Scientist: The target is a BTB domain-containing protein from Pristionchus fissidentatus, possibly just one domain of it: MFYGDFQEKGKEEIELKDVSHEEFIELLYVIYPSYRPISMYTYRFIADLADRFQMKYAMDRVEEYLTRAWAVNTMQKLVVADEFRLDVLKMHCLQKYTSLKEIKALESLPEFKAFSHETKSAFCLRLLELIE

The starting design is a 79-residue minibinder: NGENREKFRLIAYLFYDIFVEDLSEEALELAINIVSVAKERAERRKSSGKSSVASRLYKFLKRLLNFFQPLYAKKEEEQ

In silico complex, binder last:
């Protein structure tokens, strides 16, 4: 939880005036040379803001962070990769599944069922690689 | 073996799921790519001592693609 009240913004597609002051500051640190790293506590809202403002550089930083982040599990990474179409991260995550057991365990999860056709296709291709 | 049979089932399930919700150009492109990769793998395993699982999977996926492609063309005409 950041500073005081985190207001509900409604369903408007663009609401600059409703962005949390702290979340916007964290985005600026990513854009400008500041050495403030993305973390397990910030990557989600930085991705959301980077997508909202079409800031490719910031989104690339999120993808780089998640590719190497051991503190974020693979399914959580895949949800972000699917939502924002981060192909490098998606490929990296799929390589983490090296057996049928691991992929079969995902089948019943709501997150897996909700993946886009692109991500389900990527799982198909990974399973083809695992047929030996 | 049973592990390869389960891979077959899951691949077929995911492949089918791509079509059921939407007959779109994107879904068709994904399906074509999956079938192409399945074909390559079937050919590679045939030349290296052969597994019938890969060949059966390719043939099954190809038949599904052949079924859905005309439906896509018809849907585009009716747009």
């Amino acid at each position: 939880m950041f500073y005081g009240d985190f207001q509900e913004k409604g369903k408007e597609e663009i609401e600059l005036k409703d962005v949390s002051h702290e979340e916007f500051i964290e985005l600026l640190y990513v854009i400008y040379p500041s050495y403030r790293p993305i973390s397990m506590y910030t990557y989600r809202f930085i991705a959301d803001l980077a997508d909202r403002f079409q800031m490719k550089y910031a989104m690339d930083r999120v993808e780089e962070y998640l590719t190497r982040a051991w503190a974020v599990n693979t399914m959580q990474k895949l949800v972000v990769a699917d939502e924002f179409r981060l192909d490098v991260l998606k490929m990296h995550c799929l390589q983490k599944y090296t057996s049928l057991k691991e992929i079969k365990a995902l089948e019943s999860l709501p997150e897996f069922k909700a993946f886009s056709h692109e991500t389900k296709s990527a799982f198909c291709l990974r399973l083809l690689e695992l047929i030996e | 073996n049973g592990e390869n049979r389960e891979k077959f089932r899951l691949i077929a399930y995911l492949f089918y799921d791509i079509f059921v919700e939407d007959l779109s150009e994107e879904a068709l492109e994904l399906a074509i790519n999956i079938v192409s990769v399945a074909k390559e793998r079937a050919e590679r395993r045939k030349s290296s001592g052969k597994s019938s699982v890969a060949s059966r999977l390719y043939k099954f996926l190809k038949r599904l693609l052949n079924f859905f492609q005309p439906l896509y063309a018809k849907k585009e005409e009716e747009q």

Where does it sit?

Colleague: Mainly its first two helices lie against a largely helical stretch of the target, from Leu100 to Glu132. Residues numbered above 79 are therefore the target's, and the rest are the binder's. All structures and outcomes here are computed, with no experimental check.

Scientist: Call the best design so far the template. Does Asn4→Val + Arg9→His improve on it?

Colleague: No, predicted binding declines. In helix 1, Asn4 only grazes the target, but Arg9 forms a salt bridge with Glu107 that the shorter, mostly neutral histidine loses. The Glu6 bridge to Lys104 also goes, so lost charge pairing is a likely cause.

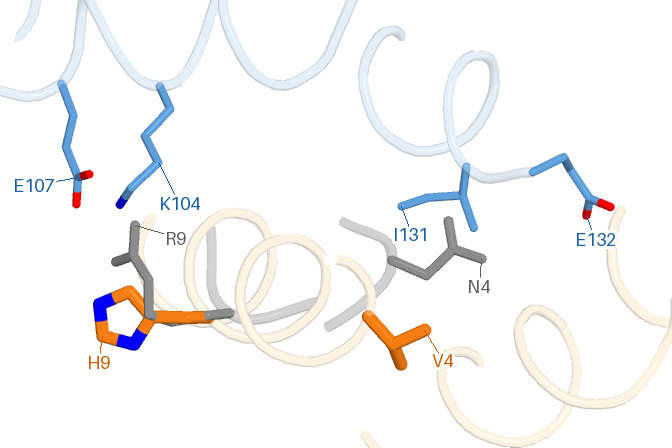
Arg9→His and Asn4→Val near Lys104, Glu107, Ile131 and Glu132, with old side chains gray, new ones orange and target residues blue. These views use one predicted model apiece and draw its polar contacts as dashes; a bond that most other predictions lack is treated as absent in the text.

Scientist: Should Tyr13→His + Leu30→Glu be avoided?

Colleague: Yes, predicted binding drops sharply, with no reliable placement of the binder. Tyr13 is peripheral, while Leu30, in helix 2, rests against His117, Glu118 and Ser121. A glutamate there may be repelled by Glu118.

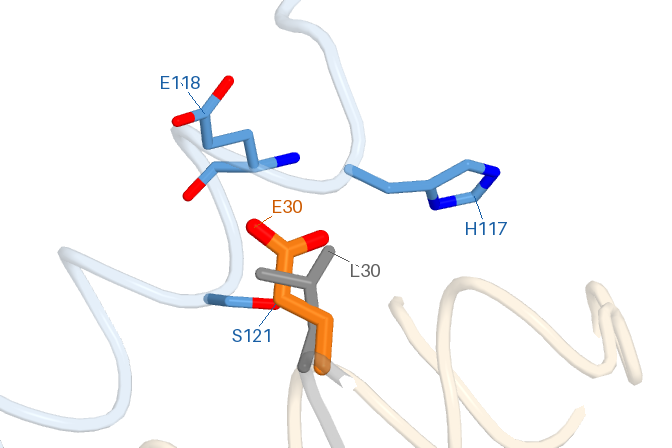
Leu30→Glu beside His117, Glu118 and Ser121.

Scientist: Would dropping Glu6→Asp + Arg45→Phe mean missing a better binder?

Colleague: No, it's expected to bind about the same. Aspartate preserves the Lys104 bridge and the contact with Leu100. In helix 2, Phe45 meets Glu132 as arginine does and adds Ile131, without evident benefit.

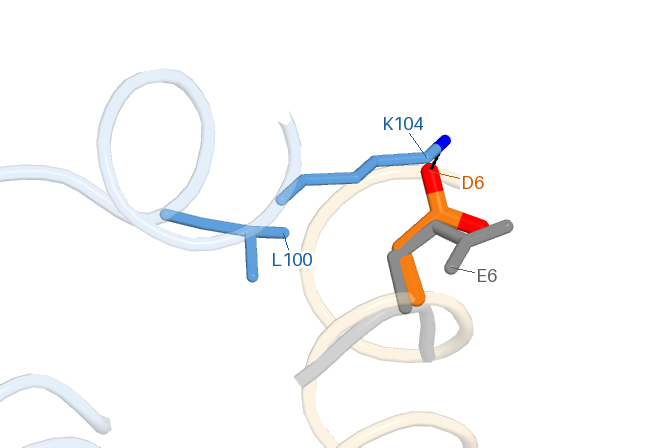
Glu6→Asp beside Leu100 and Lys104.

Scientist: Your call on Ile18→Leu + Ala38→Val: keep, cut or indifferent?

Colleague: Cut; modelled binding worsens. Ile18, in helix 1, touches His117 and Ser121, while leucine, branching differently, reaches only His117. Val38 adds bulk against Leu128 but no new partner. Either could spoil the fit.

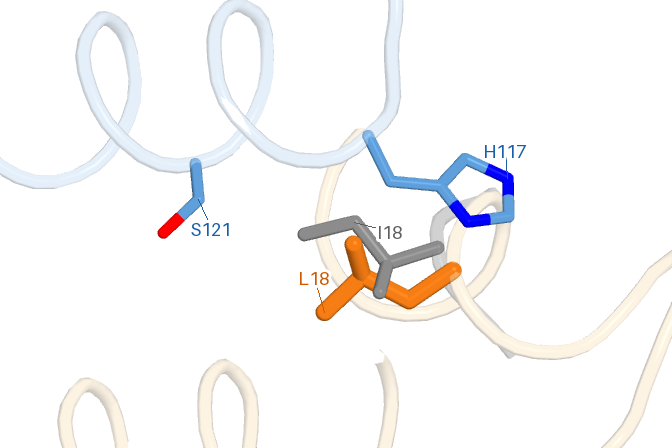
Ile18→Leu beside His117 and Ser121.

Scientist: Quick check on Glu3→Phe + Leu30→Phe: gain, loss or wash?

Colleague: A predicted loss. Phe30 keeps leucine's neighbours and Phe3 adds Ser99, but the Glu6 bridge and Lys7's contact with Leu100 disappear. The rings may nudge helix 1 out of position.

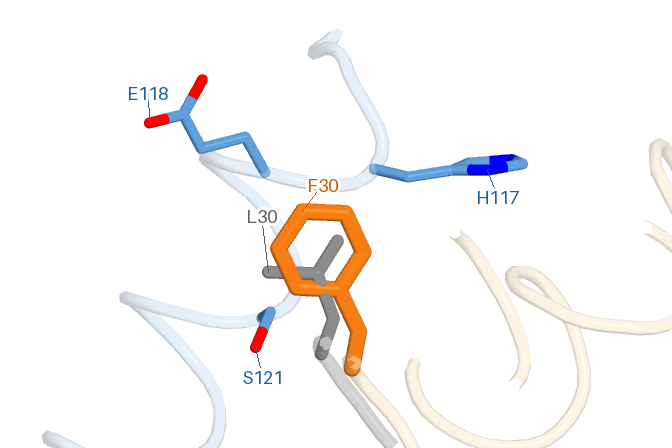
Leu30→Phe beside His117, Glu118 and Ser121.

Scientist: Does Leu14→Lys + Phe15→Leu improve binding?

Colleague: No, predicted binding falls steeply, and no dependable complex emerges. Phe15 just brushes Cys124, but Leu14, midway along helix 1, nestles among Phe112, Lys120, Phe123 and Cys124. Burying a positive charge in that greasy pocket is probably costly.

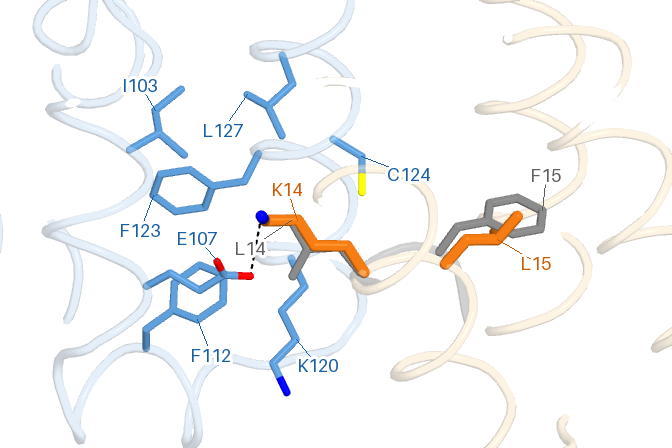
Leu14→Lys and Phe15→Leu near Phe112, Lys120, Phe123 and Cys124.

Scientist: Should I avoid Asp22→Asn + Val37→Ala?

Colleague: Not necessarily; it's predicted to be neutral, so the template stays. Asn22, in a loop, gains a hydrogen bond to His117, while Ala37 gives up most of valine's helix 2 contact with Leu125 and Leu128. Those effects may cancel.

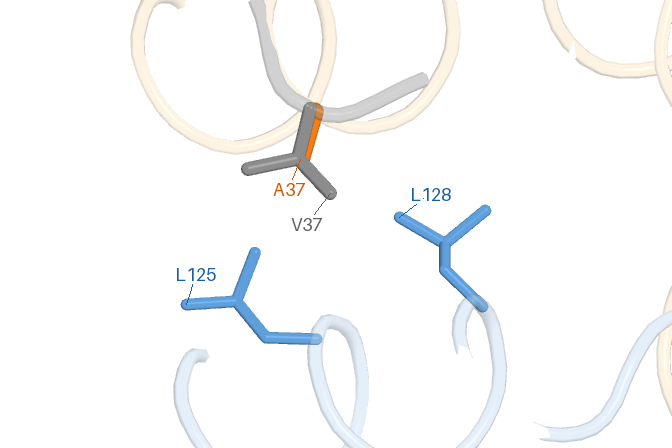
Val37→Ala beside Leu125 and Leu128.

Scientist: Would I miss a better binder by skipping Glu6→Thr + Leu14→Tyr?

Colleague: No, predicted binding is far worse, and the placement is uncertain. Threonine lacks the charge to pair with Lys104, and tyrosine brings a large ring and a hydroxyl to leucine's pocket. Both could contribute.

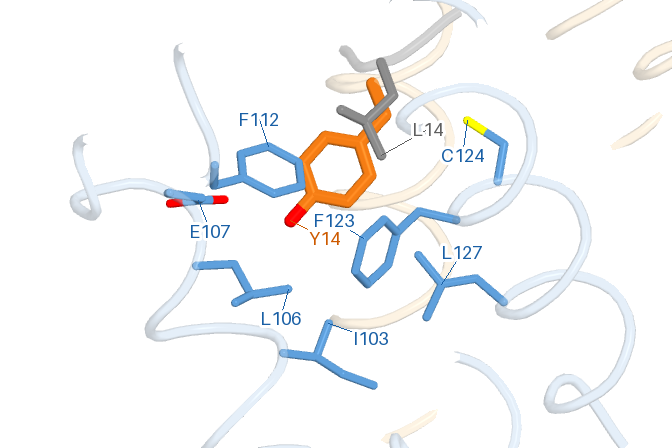
Leu14→Tyr near Glu107, Phe112, Phe123 and Leu127.

Scientist: Keep, cut or indifferent on Asn4→Ile + Glu21→Gln + Arg45→Phe?

Colleague: Keep; predicted binding improves, making this the template. Ile4 and Gln21 make no lasting contact, and Phe45 still meets Glu132. Elsewhere, Ile11 gains Cys124 and Asp22 settles against His117. The contacts don't reveal which swap helps.

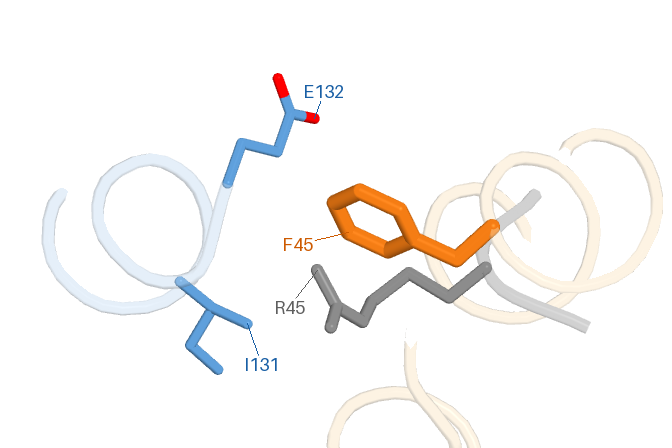
Arg45→Phe beside Ile131 and Glu132.

Scientist: Tyr13→Lys + Leu30→Asp: gain, loss or wash?

Colleague: A predicted gain, and both carry forward. Lys13 only skims Glu107. Asp30 hydrogen-bonds to His117 and keeps Ser121; being shorter than glutamate, it may stay clear of Glu118. Gln21 now hydrogen-bonds to Lys120 and the Phe115 backbone, though Asp17 loses its Lys120 salt bridge.

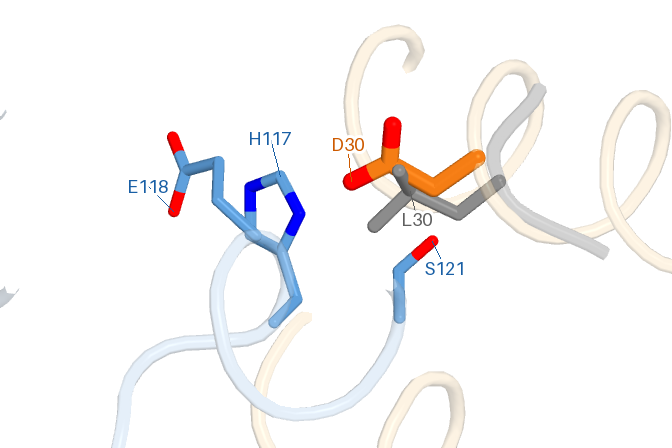
Leu30→Asp beside His117, Glu118 and Ser121.

Scientist: Does Arg9→Gln + Glu26→Lys + Lys59→Ala beat the template?

Colleague: No, computed binding declines. Position 26 stays at the fringe, and 59, in helix 3, is out of contact. Neutral Gln9 loses the Glu107 bridge and the Glu6 bridge goes too, echoing the His9 variant.

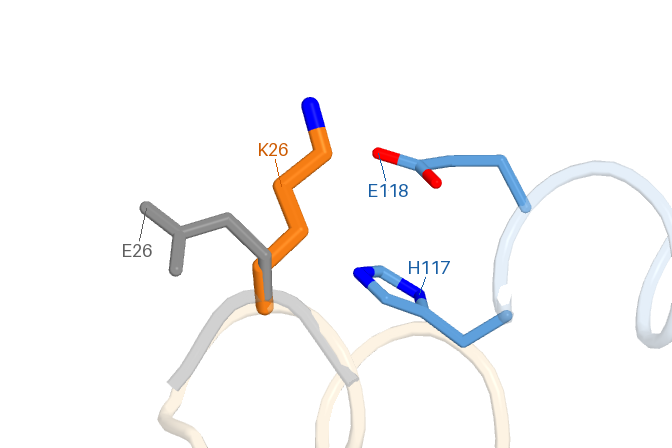
Glu26→Lys near His117 and Glu118.

Scientist: Is Arg9→Tyr + Asp30→Ala one to avoid?

Colleague: Yes, predicted binding plummets, leaving no trustworthy arrangement. Tyrosine can't form the Glu107 salt bridge, and alanine's side chain can't hydrogen-bond to His117, so the variant presumably loses anchors on both helices.

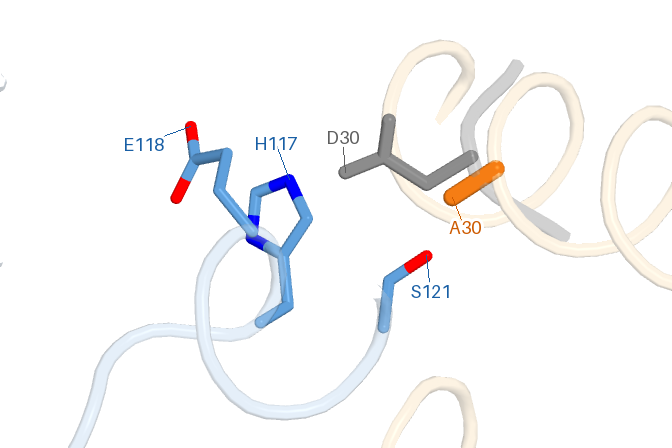
Asp30→Ala beside His117, Glu118 and Ser121.

Scientist: If I drop Glu6→Phe + Asp30→Pro + Arg41→Phe, do I miss a better binder?

Colleague: No, predicted binding is much worse, without a convincing fit. The swaps remove the partners of Lys104 and His117, and put a ring where Arg41 lies along Leu128 and Glu129. Proline may also distort helix 2.

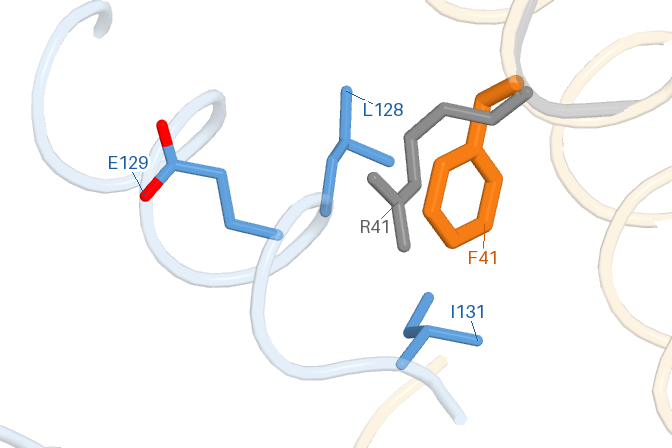
Arg41→Phe laid onto the template's pose, near Leu128, Glu129 and Ile131.

Scientist: Your call on Ile11→Gln + Phe45→His?

Colleague: Indifferent; predicted binding is flat, and neither carries forward. In helix 1, Gln11 keeps isoleucine's contact with Leu127, adds Leu128 and hydrogen-bonds to the Cys124 backbone, which may pay for its polarity. His45 lets go of Glu132.

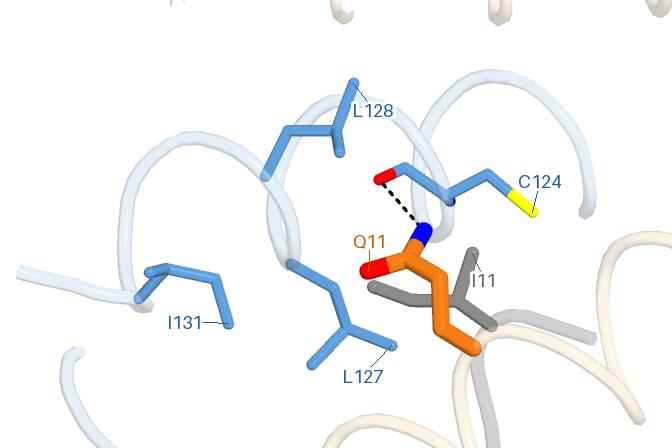
Ile11→Gln near Cys124, Leu127, Leu128 and Ile131.

Scientist: Lys7→Ala + Ser55→Leu: gain, loss or wash?

Colleague: A predicted gain, giving a new template. Ala7 keeps Leu100 but gives up lysine's contacts with Leu130 and Ile131, including a backbone hydrogen bond. Position 55, in helix 3, stays out of contact. The contacts don't explain the gain; perhaps these helix-friendly residues steady the binder.

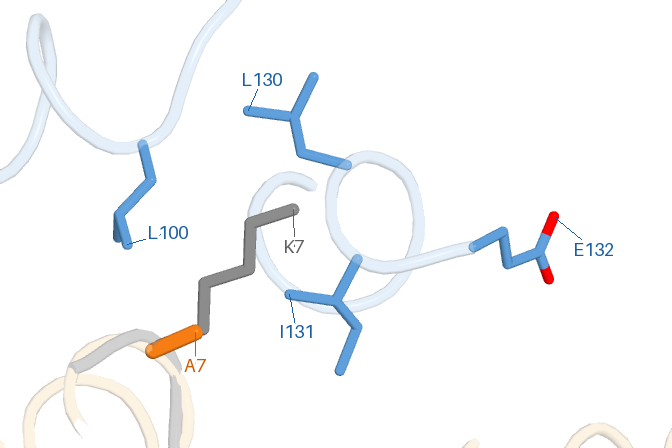
Lys7→Ala near Leu100, Leu130, Ile131 and Glu132.

Scientist: Does Ala7→Met + Leu14→Tyr + Arg41→Lys improve on that?

Colleague: No, predicted binding declines, although Met7 regains Leu130 and Ile131. Tyr14 trades Lys120 and Cys124 for Glu107 and Leu127, and Leu10 loses Ile103 and Leu127, suggesting crowding. Lys41 hydrogen-bonds to the target's backbone but lacks the Glu132 salt bridge arginine makes in this template.

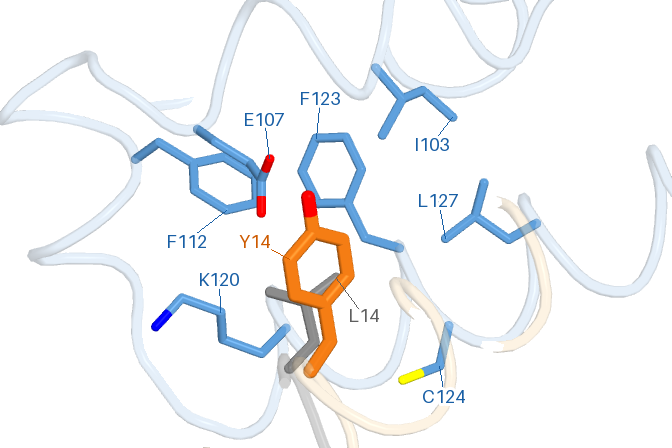
Leu14→Tyr among Glu107, Phe112, Lys120, Phe123, Cys124 and Leu127.

Scientist: Should Ile11→Met + Leu14→Met be avoided?

Colleague: Yes, modelled binding drops. Met11 adds Cys124, and Met14 exchanges Lys120 for Leu127. Contacts alone don't account for it, but flexible methionines may cost more to hold in place than branched side chains.

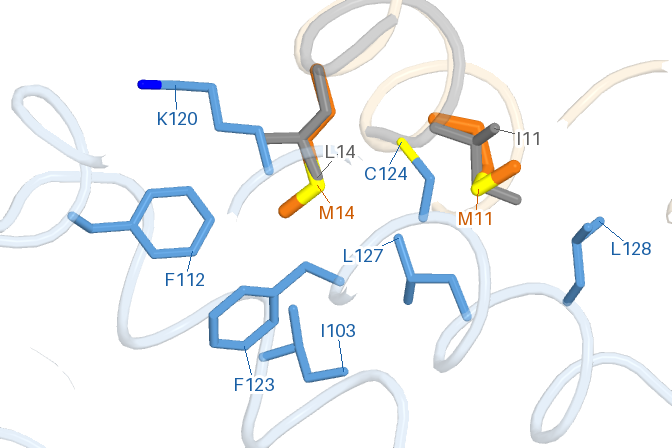
Leu14→Met and Ile11→Met near Phe112, Phe123, Cys124, Leu127 and Leu128.

Scientist: Would leaving out Glu3→Asp + Ala27→Val mean missing a better binder?

Colleague: No, it's expected to bind much as the template does. Position 3 still only grazes Leu100, and Val27, in helix 2, leans on His117 as alanine does. These edge positions seem to tolerate modest swaps.

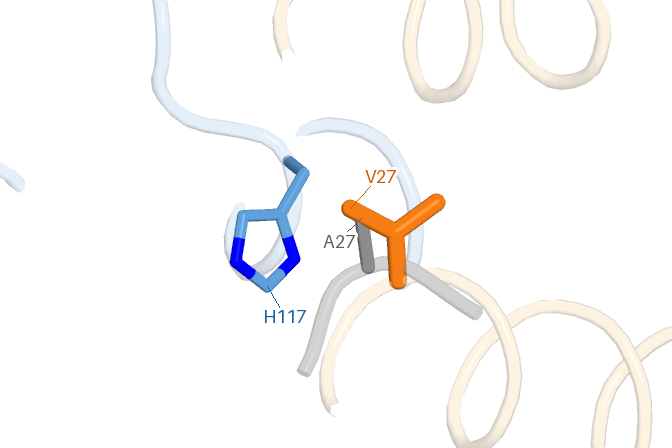
Ala27→Val beside His117.

Scientist: Keep, cut or indifferent on Glu3→Met + Gln21→Leu + Asp22→Asn?

Colleague: Cut; predicted binding worsens. Met3 and Asn22 keep their predecessors' contacts, but Leu21 can't make glutamine's hydrogen bonds to Lys120 and the Phe115 backbone. That is the likeliest cause.

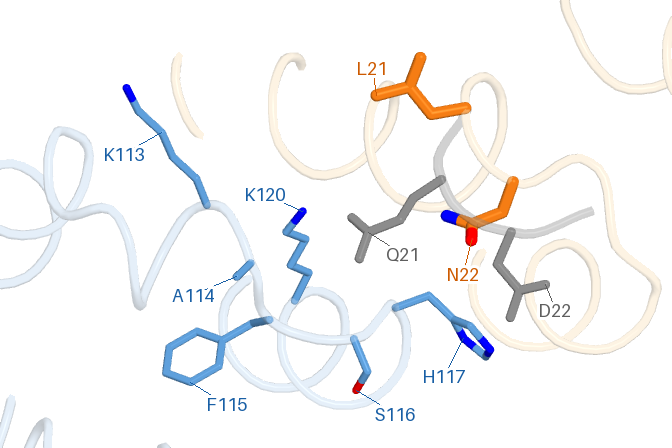
Gln21→Leu and Asp22→Asn near Phe115, His117 and Lys120.

Scientist: Which design comes out best overall?

Colleague: The one carrying Asn4→Ile + Lys7→Ala + Tyr13→Lys + Glu21→Gln + Leu30→Asp + Arg45→Phe + Ser55→Leu. Its predicted binding is far better than the start's, with a confidently modelled interface: NGEIREAFRLIAKLFYDIFVQDLSEEALEDAINIVSVAKERAERFKSSGKSSVALRLYKFLKRLLNFFQPLYAKKEEEQ

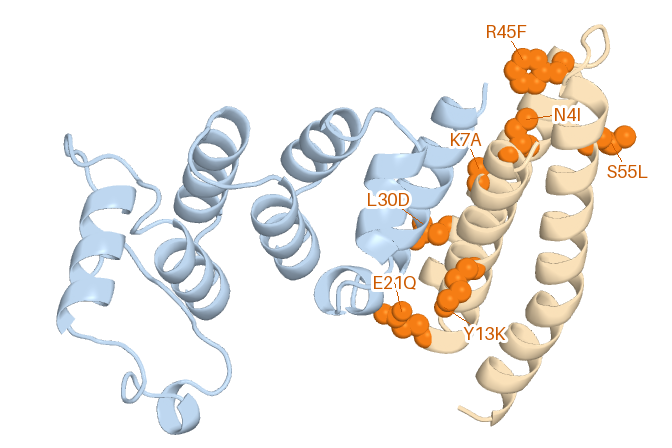
The final complex, with the target pale blue, the binder pale orange and side chains that differ from the start as orange spheres.

Scientist: So what does this target want from a binder?

Colleague: The predictions favor a hydrophobic core: Leu14 in the pocket by Phe112 and Phe123, Leu10 and Ile11 against Leu127, and Ile18, Ile34 and Val37 along the helix running from His117 to Leu128. Around it they favor matched polar partners: an acid at 6 for Lys104, Arg9 for Glu107, Gln21 for Lys120 and the Phe115 backbone, Asp30 for His117, and Arg41 and Arg44 for Glu132. Alanine suffices at 7.

They disfavor variants that put lysine, tyrosine or methionine at 14, remove Arg9's charge, make 21 hydrophobic, or place glutamate, phenylalanine, alanine or proline at 30. Since every variant combines swaps, each of those preferences is an inference.